How does a small helical protein grip a surface that mixes flat aromatic rings, greasy patches and charges? The exposed strands and loops of the disease resistance R13L4/SHOC-2-like LRR domain-containing protein from Pseudochryseolinea flava pose that problem to an 89-residue minibinder. All structures and outcomes here are computed predictions, not assay results.

Target sequence: MPASISNFPSLNRLNCNHNEIVEIDAAIASLQDIEFLSLYNNRLTTVPRGVYLLRGLKIIDLYFNQIDSLTDDIANWRSLEILFVAHNKLFSLPDTLSSMEKLNELYAYDNRLTHLPRQLARLKDLKVLRGQSKYAKGTSS

Starting binder: DDFREALRDIADDAERLINLLEALKSSDKSERQKESDVKAYYNFDQELIDDFQDLLSEMSVDEIRENREDIEELDELLGEVKELFEEMQ

The predicted pose of the binder on its target:
């Protein structure tokens, strides 16, 4: 991601798919107006640090990567309403997910989740969409 | 505003791909004869994934929520396609 991407003053949607991206320049964090970011199919094993700093995100699409964890920095996504993380390698979700009070839908099908953080029950309207075998549908999901 | 139709079209194609993979799995072709078909079906799967993701990139929060059931169905169908490919290896 070149630093010049930060010069798009009306940019609120960014799609960086199919680029085999393993890291992103920290300058992406200057794009504070971005509300939608897609990084699907990029072979990511982690969410890049600069992406966690995009505090205005409403939707992030991380489908079809190799992400095995989300850090506590997820709490920076205070405006996030939809998290697309299906088809990854997640074993767990961080407890700080429960601080994301605008989060409505978490698409997490085809991961390795065995349980959900107990504190997710605080998010009464959150739907965790992880398929037919999940335990956490209904009020806690 | 025609996201529902587009999502359902992709789902129909994913179901067709599932049927093609199941038919190939049960066919009396040799593994060598199946190799070309598997490659073509893998490419078809990749096109379906791209079409799905292109739709998601165009949708607002409200439009995603309005189409939650169709999105969830597509995730399940694409997961089934993945399982069928794994069974043939």

Each step makes substitutions in the parent, the best binder so far.

## What do I64V, E72D and G79L do?

The variant ranks far lower, with no reliable binding geometry. In the parent's third helix, Ile64 nestles among the target's Ile59, Ile82, Phe84 and Tyr107, while Glu72 meets its Leu129. Shortening both may loosen the fit, as may adding bulk at Gly79, beside the target's His87.

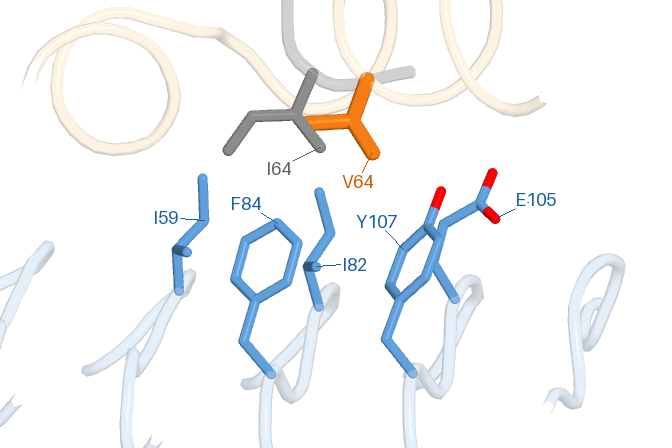
I64V near the target's Ile59, Ile82, Phe84 and Tyr107, with the old side chain gray, the new one orange and target residues blue. These views use one predicted model apiece and draw its polar contacts as dashes; the text counts only contacts that most of the models share.

## How about V61K with E80D?

This pair scores far below the parent and cannot be placed confidently. The binder's Glu80 has no steady contact, but its Val61 rests against the target's Ile59, Glu81 and Ile82. Lysine plausibly suits that largely greasy spot poorly.

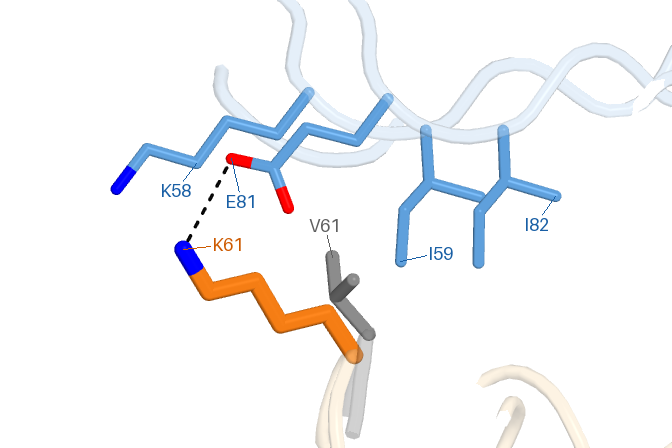
V61K beside the target's Lys58, Ile59, Glu81 and Ile82.

## What comes of L56S, S57A and E76K?

They are computed to be strongly unfavorable, leaving the pose uncertain. On the parent's second helix, Leu56 covers the target's Phe84 and Ser57 touches its Phe36; on the third, Glu76 meets its Tyr109. Serine at 56 would give up nonpolar contact, one possible cause among several.

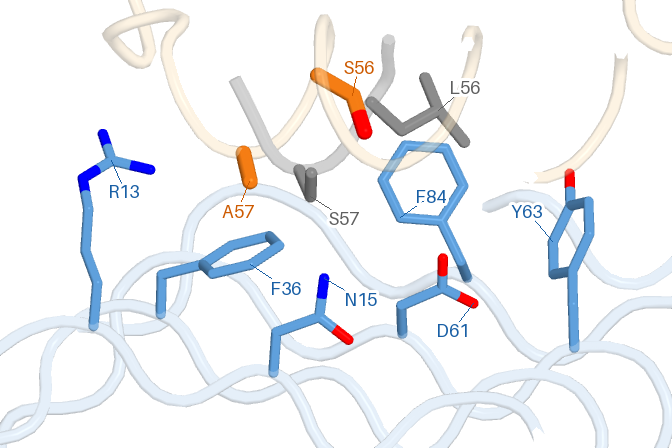
L56S and S57A near the target's Arg13, Phe36 and Phe84.

## And F52N, E58D and R65G?

The design ranks much lower, without a dependable pose. The binder loses the Phe52 ring that lies against the target's Tyr63, and the Arg65 that hydrogen-bonds to its Asn104. Either loss could matter, whereas the binder's Glu58 only grazes the target's Arg13.

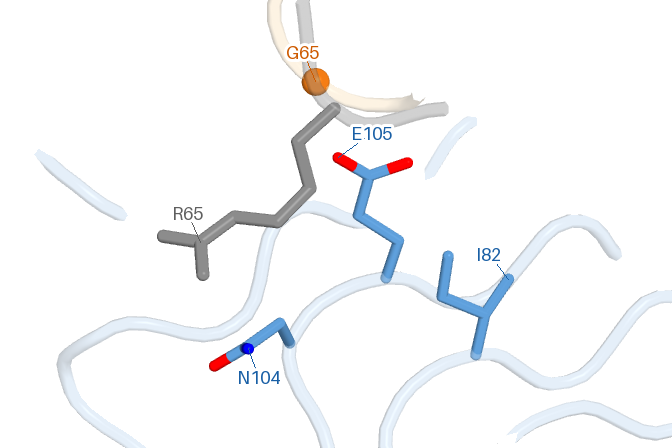
R65G near the target's Ile82, Asn104 and Glu105.

## Where do Q53L, R65Q and G79N lead?

They score far below the parent, with no clear placement. The binder's Gln53 lies against the target's Tyr40 and Tyr63, where branched leucine may fit awkwardly. The binder also loses its charge at 65 and gains bulk at 79, so the cause is unresolved.

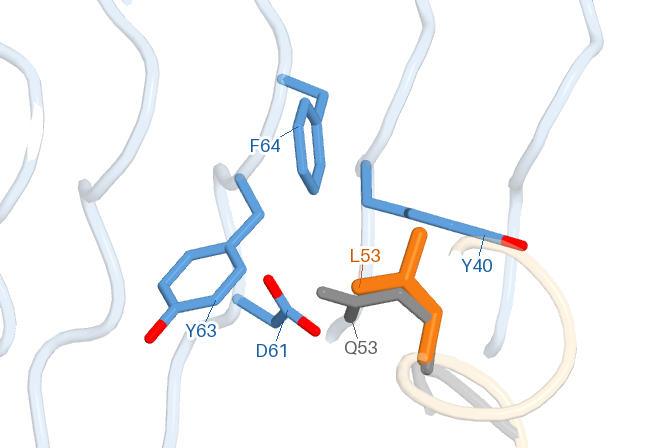
Q53L, laid onto the parent's pose, near the target's Tyr40 and Tyr63.

## What follows from Q53Y, M59F and E76R?

This variant ranks far lower, and its pose is unsettled. Rings replace the binder's Gln53 and its loop residue Met59, whose backbone hydrogen-bonds to the target's Arg13, while the charge facing the target's Tyr109 reverses. Crowding is a reasonable guess.

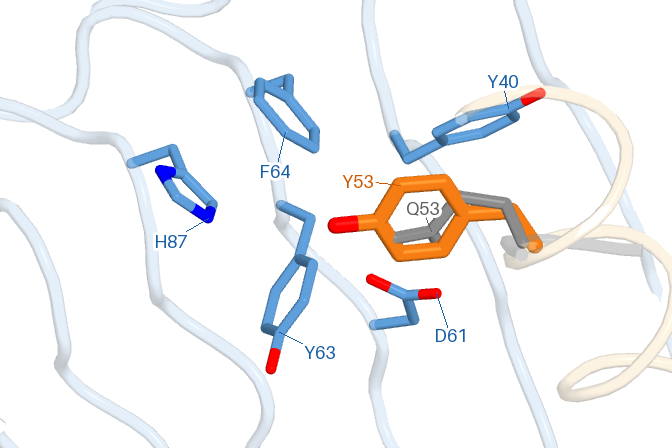
Q53Y, laid onto the parent's pose, near the target's Tyr40, Tyr63 and Phe64.

## What about S36E with S57A?

The pair is computed to be very unfavorable, with no trustworthy pose. The binder's Ser36 has no steady contact, and its Ser57 bonds to the target's Arg13 through backbone, which alanine retains. The contacts do not explain this result.

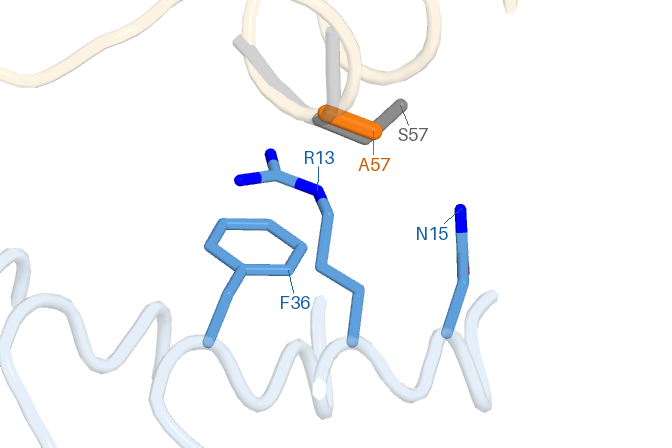
S57A near the target's Arg13, Asn15 and Phe36.

## How do I64V and E76D fare?

They rank lower. The binder's Val64 still reaches the target's Ile82, Phe84 and Tyr107 but loses its Ile59, and Asp76 only brushes the target's Tyr109. The binder's Met59 also loses its backbone bond, although its Leu56 gains the target's Tyr63. Both shorter side chains seem to lack reach.

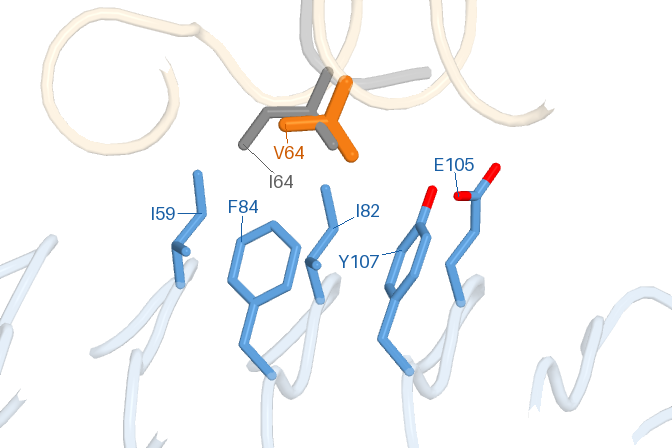
I64V among the target's Ile59, Ile82, Phe84 and Tyr107.

## What happens with Q46M, S57A and V61P?

The result scores far below the parent and has no convincing placement. The binder's Gln46 hardly meets the target's Asn41, and alanine trims position 57. Proline, lacking a backbone amide hydrogen, might reshape the third helix where Val61 meets the target's isoleucines.

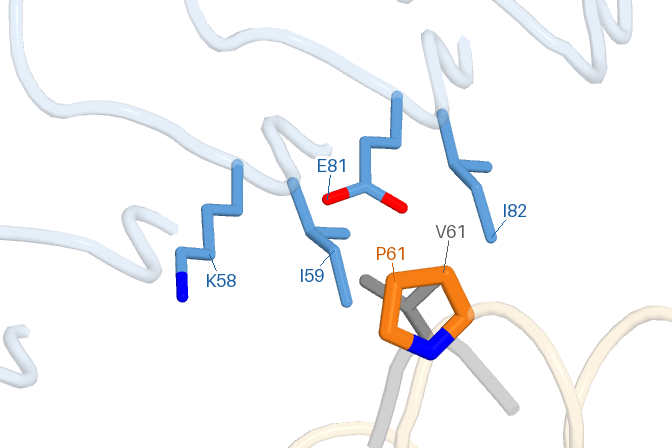
V61P beside the target's Ile59, Glu81 and Ile82.

## What is the effect of R68I, I71L and E76M?

The ranking is much lower, with no reliable pose. The binder's Arg68 forms a salt bridge with the target's Glu105, which isoleucine cannot replace. That may contribute, as may the altered shapes at binder positions 71 and 76, facing the target's Tyr107 and Tyr109.

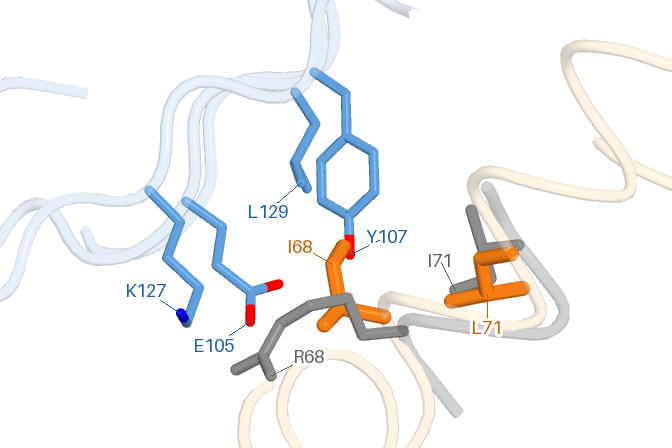
R68I and I71L, laid onto the parent's pose, near the target's Glu105, Tyr107 and Leu129.

## How do D50Y, L56I and S57K compare?

They are computed to be strongly unfavorable, and the pose is uncertain. The binder's Asp50 hydrogen-bonds to the target's Tyr40, and its Leu56 covers the target's Phe84. Besides changing both, the variant puts lysine near the target's Arg13, where like charges could repel.

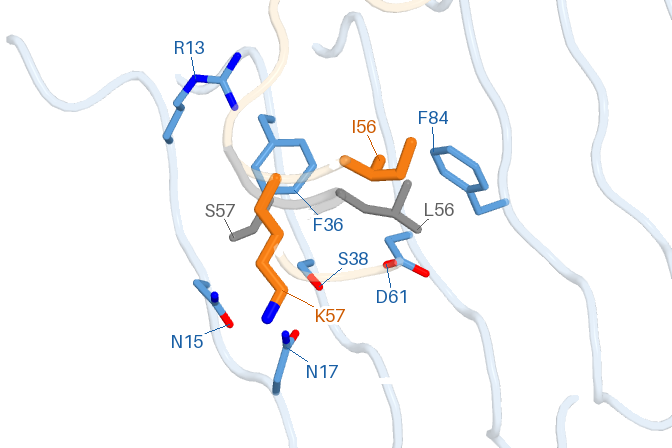
S57K and L56I near the target's Arg13, Phe36 and Phe84.

## What do I49M, E69D and E76I bring?

The variant ranks higher and becomes the parent. The binder's Met49 keeps contact with the target's Phe64 and adds a backbone hydrogen bond to its Tyr40. Ile76 gives the target's Tyr109 a nonpolar neighbor, while Asp69 makes no steady contact. The binder's Gln53 also trades the target's Tyr63 for a bond to its Asn17. Better seating at 49 or 76 may explain the gain.

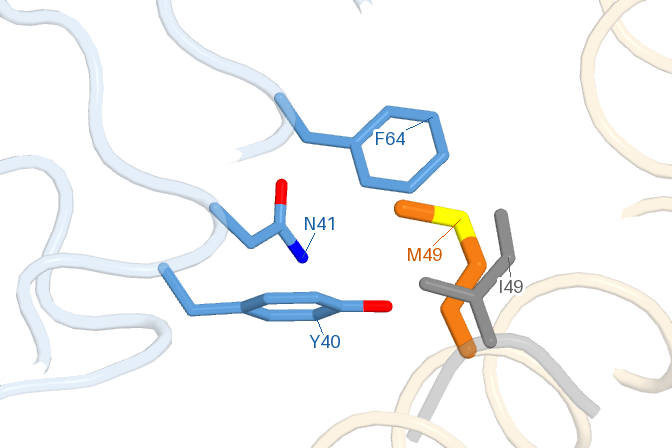
I49M beside the target's Tyr40, Asn41 and Phe64.

## What about D50T, M59L and E72V?

These score far below the new parent. The binder's Thr50 keeps a hydrogen bond to the target's His18 but less of the contact, Leu59 only skims the surface, and Val72 touches the target's Tyr107 instead of its Leu129. The new bonds from binder residues 49 and 53 vanish, suggesting a shifted second helix.

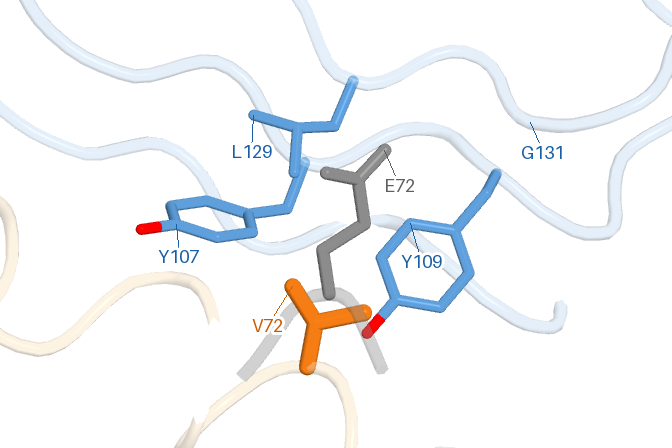
E72V near the target's Tyr107, Tyr109 and Leu129.

## Where do V61I, R65K and L78K land?

They rank lower, for reasons the contacts leave unclear. The binder's Ile61 adds contact with the target's Lys58, and Lys65 preserves this parent's salt bridge to the target's Glu81. Lys78 still meets the target's Phe64, though a charge may suit that ring less than leucine does.

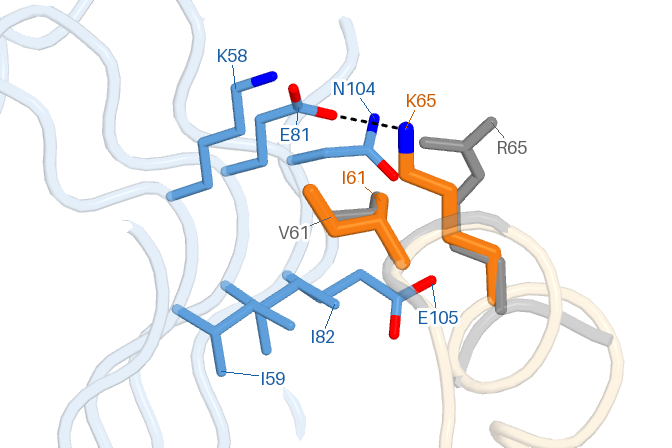
V61I and R65K near the target's Lys58, Glu81 and Asn104.

## What comes of Q53G, L56I and E80D?

The trio scores above the parent and is carried forward. The binder's Gly53 bonds to the target's Asn17 through its backbone, replacing glutamine's contacts, and its Ser57 gains a bond to the target's Asn15. Ile56 keeps the target's Phe84 but leaves its Tyr63, while Asp80 has no steady partner. Removing the side chain at 53 may let the helix settle closer.

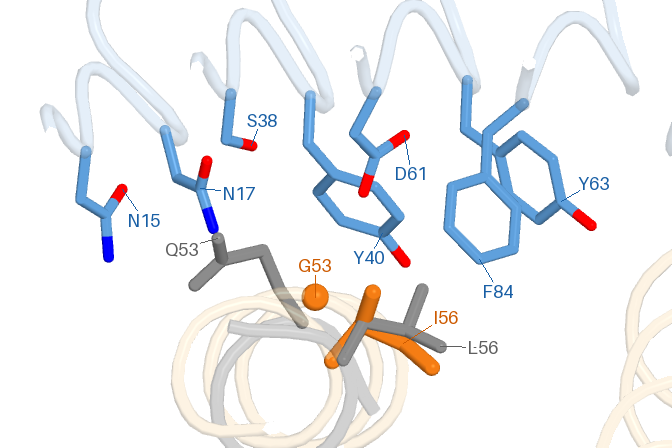
L56I and Q53G near the target's Asn17, Tyr40 and Phe84.

## How do M49R and G53A fare?

They rank about level with the parent, which stays. The binder's Arg49 preserves methionine's contacts, and both it and Ala53 touch the target's Tyr40. Hydrogen bonds to the target's Asn15, Asn17 and His87 disappear, so gains and losses may cancel.

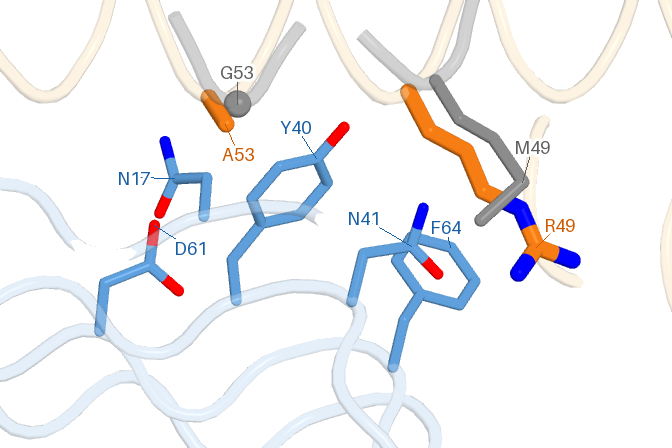
M49R and G53A near the target's Asn17, Tyr40 and Phe64.

## And D50E with S57A?

This pair is computed to be favorable and is kept. The binder's Glu50 now bonds to the target's His18 through backbone. Ala57 retains its backbone bond to the target's Arg13 but gives up Asn15 and Phe36. The binder's Met49 and Gly53 gain contacts with the target's Tyr40, suggesting a snugger helix. Since S57A also appears in much lower-ranked variants, its effect seems to depend on context.

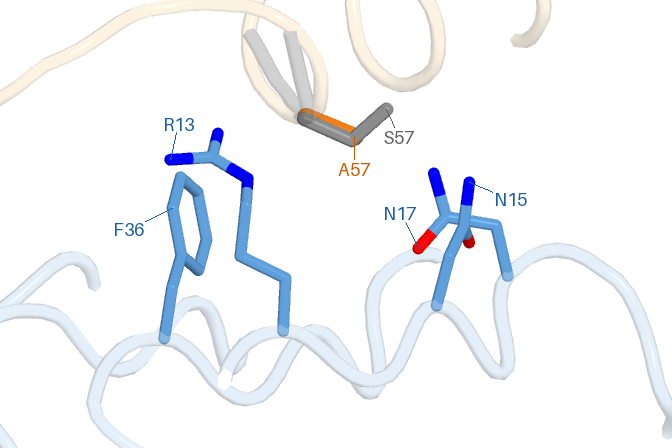
S57A near the target's Arg13, Asn15, Asn17 and Phe36.

## What does this target want?

The best design carries I49M, D50E, Q53G, L56I, S57A, E69D, E76I and E80D. It ranks far above the start, with a confidently predicted interface.

Final binder: DDFREALRDIADDAERLINLLEALKSSDKSERQKESDVKAYYNFDQELMEDFGDLIAEMSVDEIRENRDDIEELDILLGDVKELFEEMQ

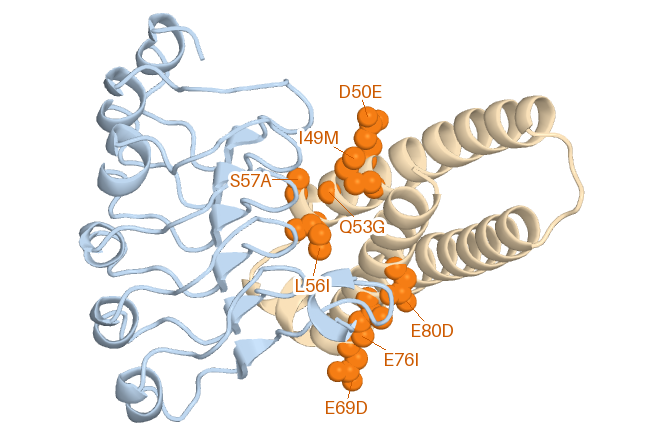
The final complex, with the target pale blue, the binder pale orange and changed side chains as orange spheres.

Because substitutions arrive in groups, individual preferences are inferences. On the binder's second helix, the predictions favor small residues at 53 and 57, with backbone hydrogen bonds to the target's Arg13, Asn17, His18 and Tyr40. They also favor nonpolar cover, with Met49, Phe52 and Ile56 meeting the target's Phe64, Tyr63 and Phe84, respectively.

On the third helix, they favor Val61 and Ile64 against the target's isoleucines, and Ile71, Ile76 and Leu78 against its aromatic rings. The binder's Arg65, Arg68 and Lys82 pair with the target's Glu81, Glu105 and Asp110, while its Asp75 hydrogen-bonds to the target's Tyr63 and His87. Binder residues 22, 80, 83, 84 and 87 gather around the target's Tyr135.

The predictions lean against leucine or tyrosine at binder position 53, lysine or proline at 61, a shorter side chain at 64, and loss of the positive charges at 65 and 68.